User: The target is a YopX protein domain-containing protein.

Target sequence: MKPIDSRIKVDIDNDRIVDNDVVKLSREDFVIDYSGKKITLKEGMYVYLYTDDTDDKGDPSFIFSEGIVIKNPYGALTLFKWFCKLKGEIVYVNKNGEIW

Starting nanobody sequence: QVQLVESGGGVVQPGRSLRLSCAASGFTFRTYLLGWYRQAPGKQRELVARIFPGGRLKNYADSVKGRFTISRDNSKNTMYLQMNSLKPEDTAVYYCAAASGRVGLGEYDYWGQGTQVTVSS

Here is the predicted structure of the unmutated complex.
């Protein structure tokens, strides 16, 4: 499992993409990963993602996901240029990076 | 043995409300992704709402946003769907579903038997 340091923050909260497994990635041609490294996006790139969450006790947790970078499939409905088509598993981890 | 049992369906007039419940047993409820799906006659099953294990992150189909609210009570092993401002287009069999965090998004390990919701004048 990739550590959070190389993961890109995404929002898997609502307004999009219920059954398409597509999440918003960036309005720019780049993103900054958790460690502060700049990543230039291109179509077909495989990326590792995280979303901030809290567990049922209110403690910090993360949702880890991954997938393939795609260009905006929605046109002018959004200012986002890049999206991620989710692949593989979604993993719920605690604040220490351990599967919960 | 895993069970998901829906309840709360019925026949109502447009503009009214219903609250669906999904009672779960046989798995560690609090760590599962949960969802409500619906299927109208002659149509594909579609996602209505989804709620992540922590209860904070939620997804809704565009057709129900602002009208439906998904929630979960991990102490009771129960998921809910509050359905307000019901329309005839909401008529369907509603199913609850549960997935562990080790499967692909949109793939569910367990499904309930469904509860009928009919909205008609």
């Amino acid at each position: 499992m990739k550590p959070i340091d190389s993961r890109i923050k995404v929002d898997i909260d609502n307004d999009r993409i219920v059954d398409n497994d597509v999440v918003k990635l960036s309005r720019e041609d780049f993103v900054i990963d958790y460690s502060g490294k700049k990543i230039t996006l291109k179509e077909g790139m495989y990326v590792y993602l995280y979303t901030d969450d809290t567990d049922d006790k209110g403690d910090p947790s993360f949702i880890f996901s991954e997938g393939i970078v795609i260009k905006n499939p929605y046109g002018a409905l959004t200012l986002f240029k890049w999206f991620c088509k989710l692949k593989g598993e979604i993993v719920y981890v605690n604040k220490n990076g351990e599967i919960w | 043995q895993v069970q998901l049992v829906e309840s709360g369906g019925g026949v109502v007039q447009p503009g009214r409300s219903l609250r669906l419940s999904c009672a779960a047993s046989g798995f560690t409820f609090r760590t599962y992704l949960l969802g409500w799906y619906r299927q109208a006659p002659g149509k594909q099953r579609e996602l209505v709402a989804r709620i992540f294990p922590g209860g904070r992150l939620k997804n809704y189909a565009d057709s129900v946003k602002g009208r439906f609210t998904i929630s979960r009570d991990n102490s009771k092993n129960t998921m809910y769907l509050q359905m307000n401002s019901l329309k005839p287009e909401d008529t369907a069999v509603y199913y609850c579903a549960a997935a562990s965090g080790r499967v692909g998004l949109g793939e569910y390990d367990y499904w309930g038997q469904g509860t009928q919701v009919t909205v008609s004048s």

All structures and effects here come from computed predictions of the interface, not from measurements.

What's the likely effect of R30G+G54H+L57M in the binder?

Expert: Likely a large loss in binding. In the starting binder, R30 forms a salt bridge with target D56, L57 rests against target D13, D53 and I63, and G54 skims target residues D53 to D56. The new design has no reliable placement. Losing the bridge or crowding position 54 could be responsible.

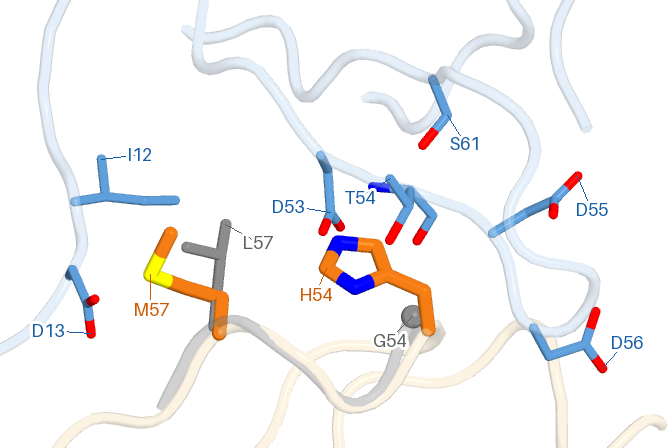
L57M and G54H overlaid on the starting pose near target D13, D53 and D56, with old side chains gray, new ones orange and target residues blue. Throughout, dashed lines are the polar contacts of just the one model drawn; only those that persist from model to model count as bonds in the text.

User: Is binding gained or reduced with T31S+V103I+E107R?

Expert: Neither; predicted binding is about the same. S31 settles against target W100, which T31 only grazes. I103, like valine, just brushes target E89 and I90, and position 107 makes no lasting contact with either charge. The starting design remains the parent sequence.

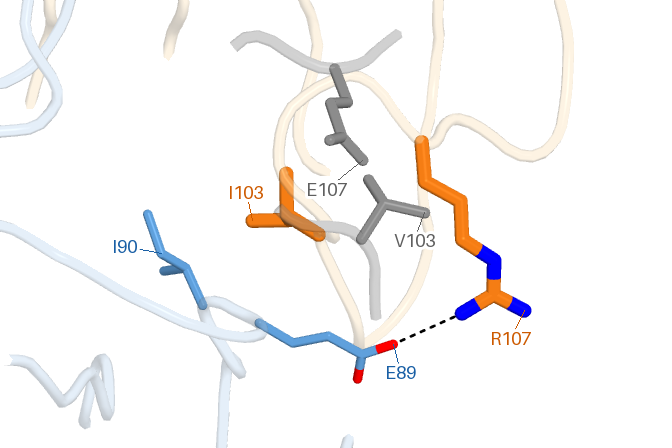
V103I and E107R with target E89 and I90.

User: Predict the outcome of L105G+E107R on complex formation.

Expert: Complex formation is predicted to be disfavoured, with no clear pose. Glycine removes the CDR3 leucine side chain that lies against target I90. Since E107R appears tolerated in the previous design, losing that hydrophobic contact is the likelier cause.

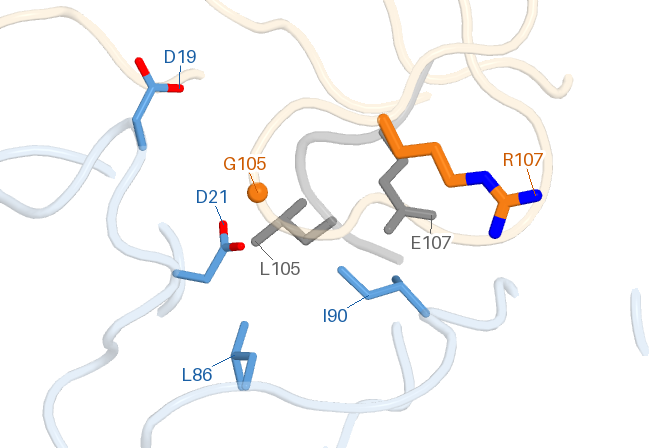
L105G and E107R overlaid on the parent pose, with target D21, L86 and I90.

User: How would R30Y+K58Q+N59Y change engagement with the target?

Expert: It is expected to weaken engagement. Tyrosine cannot reproduce R30's salt bridge to target D56, and at 59 it may be too bulky to preserve asparagine's hydrogen bond to the backbone of target I12. K58 has little contact to lose. The new contacts are uncertain.

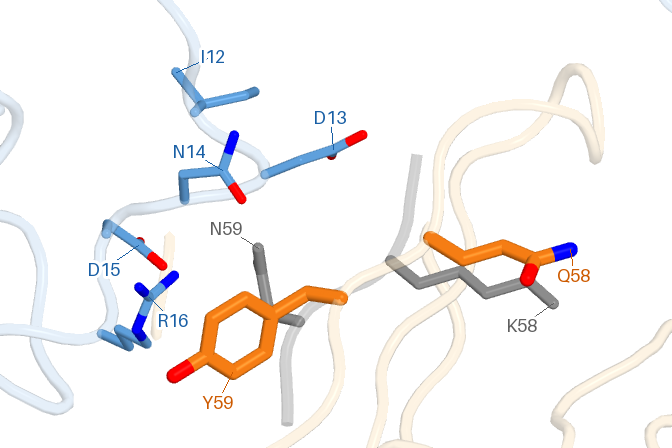
N59Y and K58Q beside target I12, D13 and N14.

User: R30L+R50E: keep or toss, binding-wise?

Expert: Toss; predicted binding worsens sharply, and no dependable pose emerges. The design gives up both the arginine paired with target D56 and the one hydrogen bonded to the backbone of target V18. Making the binder more negative probably suits this acidic surface poorly.

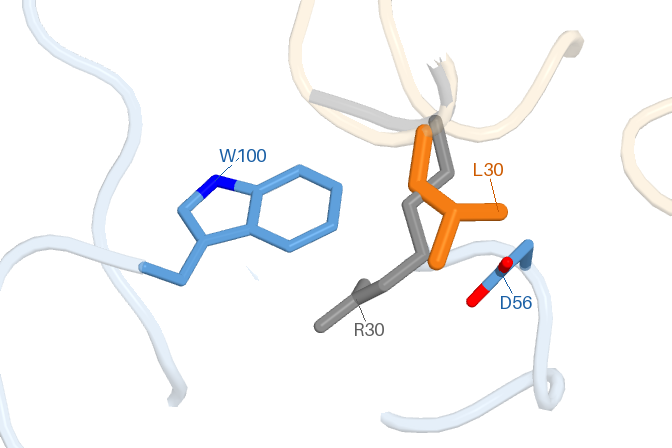
R30L overlaid on the parent pose near target D56 and W100.

User: Is the interaction likely to be reinforced by L33V+G101S?

Expert: No, likely undermined. Binder L33 only grazes target Y92, and G101 lies lightly along target E89 to Y92. These faint contacts do not explain the loss, and the new arrangement is unresolved.

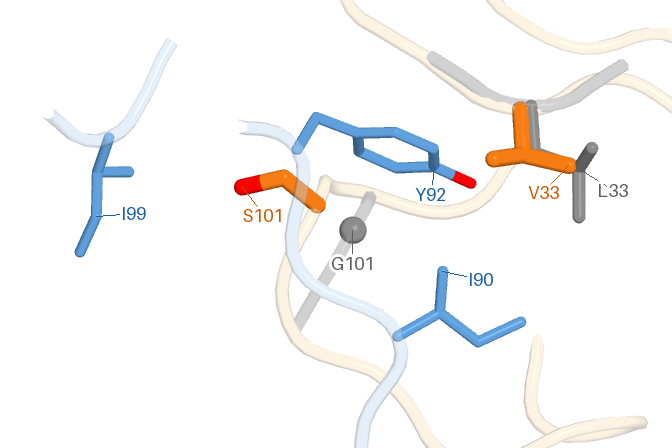
G101S and L33V with target I90, Y92 and I99.

User: What's the likely effect of G101I+L105Q?

Expert: Likely a loss in binding. Isoleucine adds a branched side chain where glycine approaches target I90 and Y92, while polar glutamine replaces the leucine touching target I90. Crowding and poorer hydrophobic contact are both plausible, though there is no trustworthy pose to check.

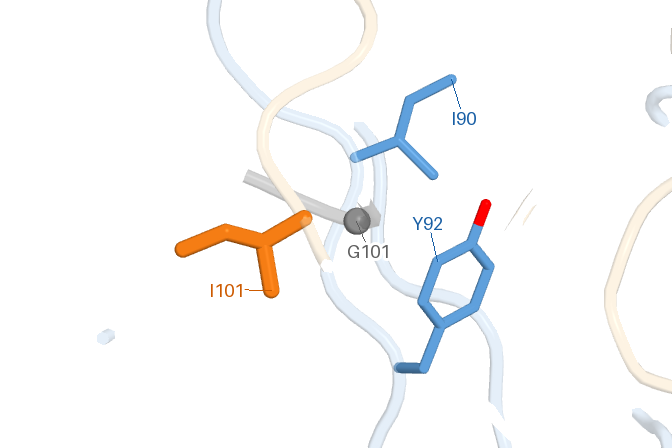
G101I beside target I90 and Y92.

User: Is binding gained or reduced with R50K+N59S?

Expert: Reduced, according to the prediction. Binder R50 and N59 hydrogen bond to the target backbone at V18 and I12, respectively. The new contacts are unclear, but both replacements are shorter, so they may preserve charge or polarity without reaching those partners.

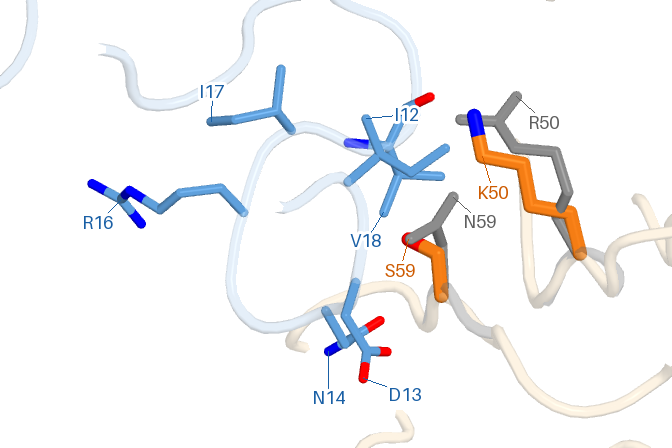
N59S and R50K overlaid on the parent pose near target I12, N14 and V18.

User: Predict the outcome of R30L+V103I+L105D on complex formation.

Expert: It is predicted to be strongly disfavoured, with no settled pose. R30L removes the salt bridge to target D56, and L105D puts a charge where leucine meets the hydrophobic target I90. Both seem likelier causes than V103I, which also appears in a neutral design.

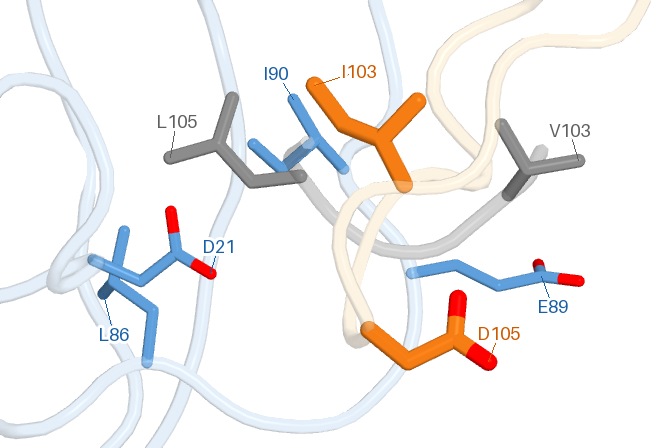
V103I and L105D overlaid on the parent pose near target D21, L86, E89 and I90.

User: How would P53W+L57H change engagement?

Expert: It strengthens predicted engagement, and this design becomes the parent sequence. Where P53 touches target Y92 and W100, the broad ring of W53 covers target I63, I90, V91 and Y92. H57 retains leucine's partners, adds target I12 and T51, and hydrogen bonds to target D13 and the D52 backbone. A ring that can both pack and hydrogen bond plausibly suits this partly acidic site, though the two CDR2 substitutions cannot be credited separately.

Elsewhere, binder R50 gains a salt bridge to target D21, the G54 backbone bonds to target D53, and L105 reaches target L86.

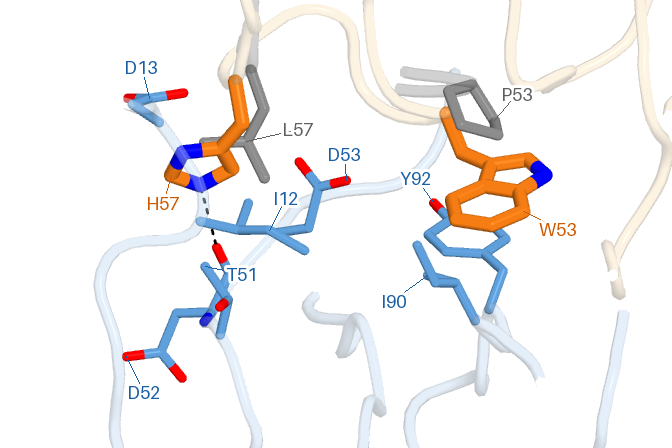
L57H and P53W among target I12, D13, D52, I90 and Y92.

User: T31Y+G104Y: keep or toss?

Expert: Toss; modelled binding is far worse. In the parent sequence, T31 sits against target W100, and G104 skims target G88 and E89. Two large rings may not fit where these small residues sit, and the design cannot be placed reliably.

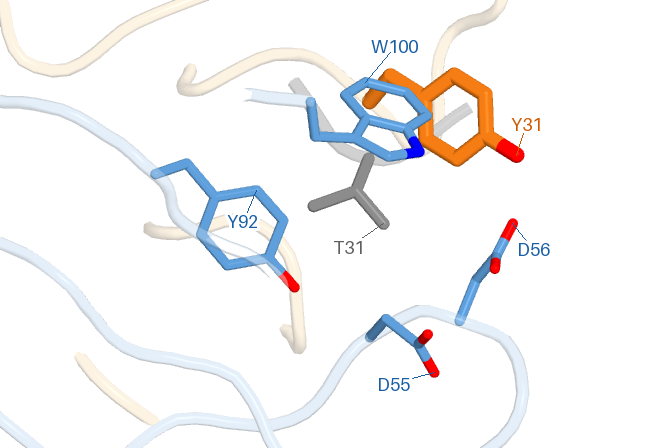
T31Y overlaid on the parent pose near target Y92 and W100.

User: Is the interaction likely to be reinforced by H57L+V103T?

Expert: No, likely severely undermined, with no clear pose. Leucine cannot make histidine's hydrogen bonds to target D13 and D52. Threonine adds polarity where V103 contacts target I90, though it could retain the backbone hydrogen bond there. Leucine serves at 57 in the starting design, so its cost may depend on neighbours such as binder W53.

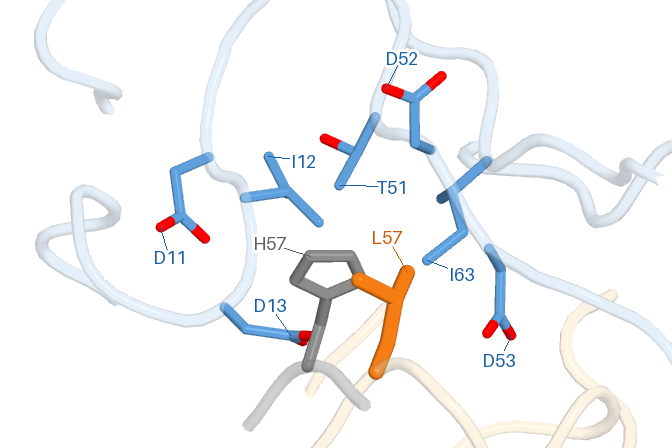
H57L among target I12, D13, D52, D53 and I63.

User: What's the likely effect of T31F+R102Y?

Expert: Likely a large loss in binding. R102 lies against target E89 and forms a salt bridge that tyrosine cannot replace. Phenylalanine again puts a ring where T31 meets target W100. Either could account for the lack of a convincing complex.

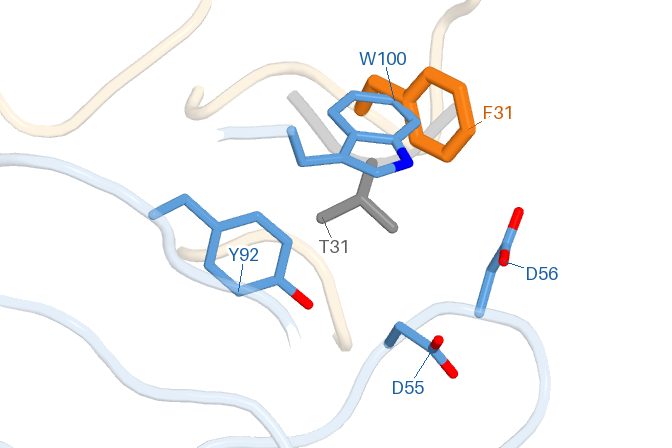
T31F overlaid on the parent pose near target D56, Y92 and W100.

User: Is binding gained or reduced with N59E+G101M+L105Y?

Expert: Predicted binding is greatly reduced. In the parent sequence, N59 bonds to the backbone of target I12, G101 makes backbone hydrogen bonds with target Y92 and W100, and L105 nestles against target D21, L86, K87 and I90. The new pose is uncertain, but an acid near the aspartate-rich target loop and extra bulk in CDR3 could each interfere.

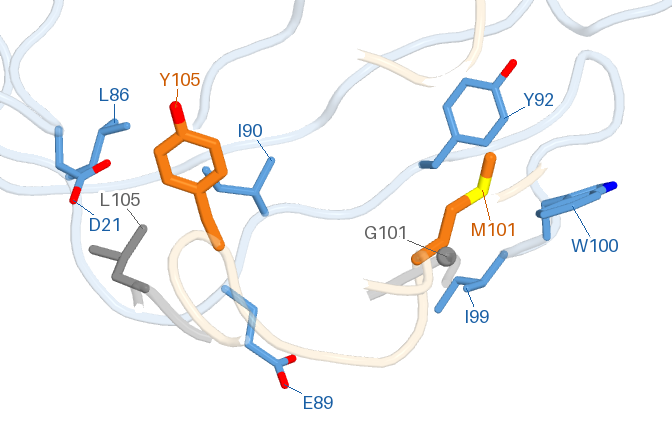
G101M and L105Y overlaid on the parent pose near target L86, I90, Y92 and W100.

User: Predict the outcome of W53P+H57I+G104R on complex formation.

Expert: It is predicted to leave complex formation essentially unaffected, so the parent sequence stays. P53 retains only target Y92 from tryptophan's patch. I57 keeps most of histidine's packing without its hydrogen bonds, and R104, like glycine, only brushes target G88 and E89. New hydrogen bonds from binder N74 to target D56, and between the backbones of binder L105 and target G88, may compensate, but the contacts do not fully explain the tie.

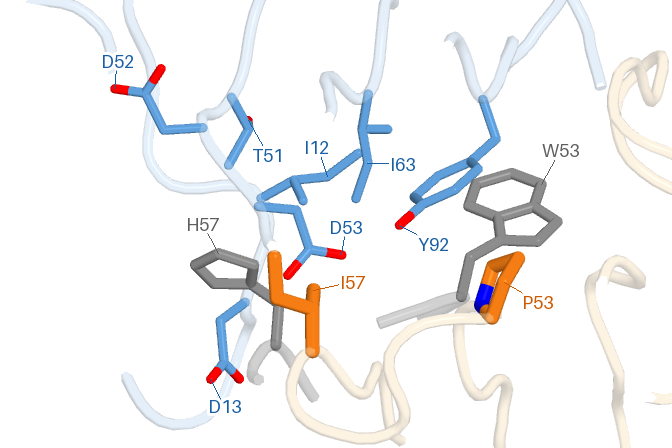
H57I and W53P with target I12, D13, D53, I63 and Y92.

User: How would G101A+V103T change engagement?

Expert: It is expected to strengthen engagement, and both substitutions join the parent sequence. A101 keeps the backbone bond to target Y92 and trades the one to target W100 for packing against that residue. T103 preserves the backbone bond to target I90 but loses valine's packing. Binder R102 also reaches target I99, and L105 bonds to target G88 through their backbones.

A methyl group may be about all that position 101 accommodates. Threonine's presence here also suggests that H57L drives the loss with H57L+V103T.

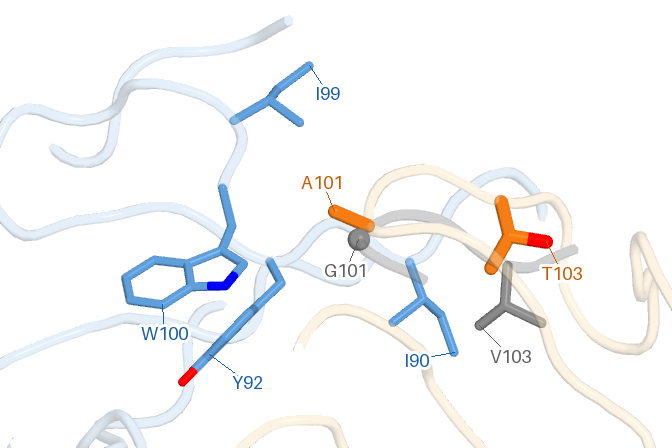
G101A and V103T beside target I90, Y92, I99 and W100.

User: G54L+T103D: keep or toss?

Expert: Toss; computed binding falls steeply, leaving no credible pose. G54 lightly touches target D53, T54 and Y92, where leucine may lack room. Aspartate at 103 brings negative charge near target E89, which could disturb the backbone pairing with target I90.

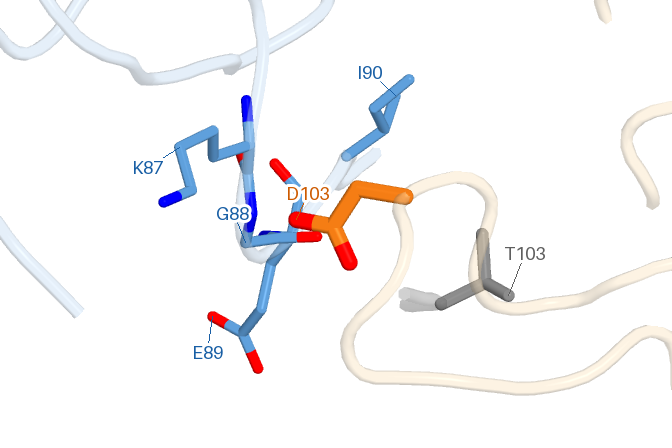
T103D overlaid on the parent pose near target G88, E89 and I90.

User: Is the interaction likely to be reinforced by T28D+F52Y+G104R?

Expert: Yes, likely reinforced, and this design becomes the parent sequence. Y52 keeps phenylalanine's contacts with target I12 and I63 but loses I90. R104 rests against target G88, which glycine only skims, while position 28 has no stable contact before or after. Binder G54 regains its backbone bond to target D53 and N59 reaches target N20, although R30 loses its packing with target D56 and L105 its bond to target G88. Arginine may suit the acidic surroundings, but no single substitution clearly explains the gain.

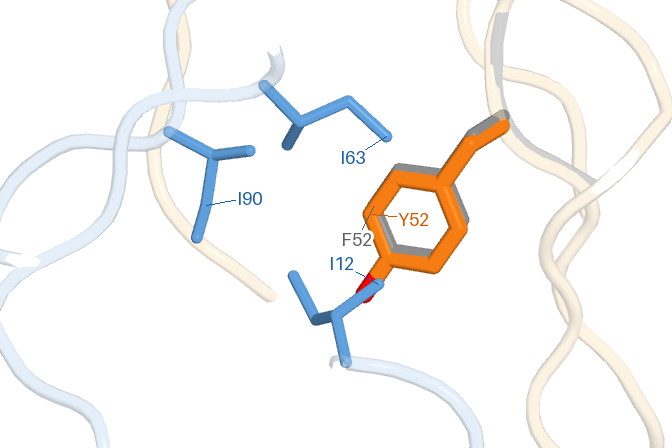
F52Y with target I12, I63 and I90.

User: Which design is best overall?

Expert: The one carrying T28D+F52Y+P53W+L57H+G101A+V103T+G104R. It is predicted to bind far better than the starting design, with a confidently modelled interface.

Its sequence: QVQLVESGGGVVQPGRSLRLSCAASGFDFRTYLLGWYRQAPGKQRELVARIYWGGRHKNYADSVKGRFTISRDNSKNTMYLQMNSLKPEDTAVYYCAAASARTRLGEYDYWGQGTQVTVSS

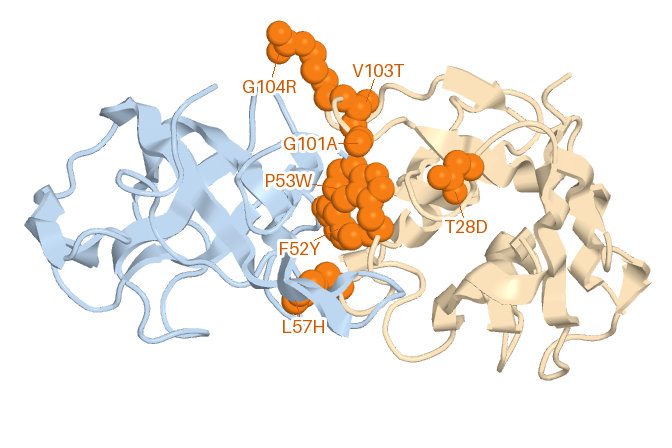
The whole final complex, with the target pale blue, the binder pale orange and side chains that differ from the start as orange spheres.

User: What does this target want from a binder?

Expert: The predictions favour an interface carried by CDR2 and CDR3, though every substitution is judged alongside others. In CDR2, they favour aromatic residues at 52 and 53 over target I12, I63, I90 and Y92. With binder W53, they favour H57 for packing and hydrogen bonds around target D13 and D52, although a design with P53, I57 and R104 fares comparably. Binder R50 and N59 appear worth retaining beside the target's acidic loop.

In CDR3, they favour alanine at 101 and threonine at 103, whose backbones pair with target Y92 and I90. Binder R102 supplies the salt bridge to target E89, arginine is accommodated at 104, and L105 provides hydrophobic contact with target L86 and I90.

The predictions argue against bulky side chains at binder positions 31, 54 and 101, acids at 50, 59, 103 and 105, and replacing L105. Designs replacing R30 also fare worse, although its salt bridge is absent from the final model. Overall, they favour covering the hydrophobic patch, keeping residues small where the backbones meet, and offering hydrogen bond donors or positive charge to the surrounding acids.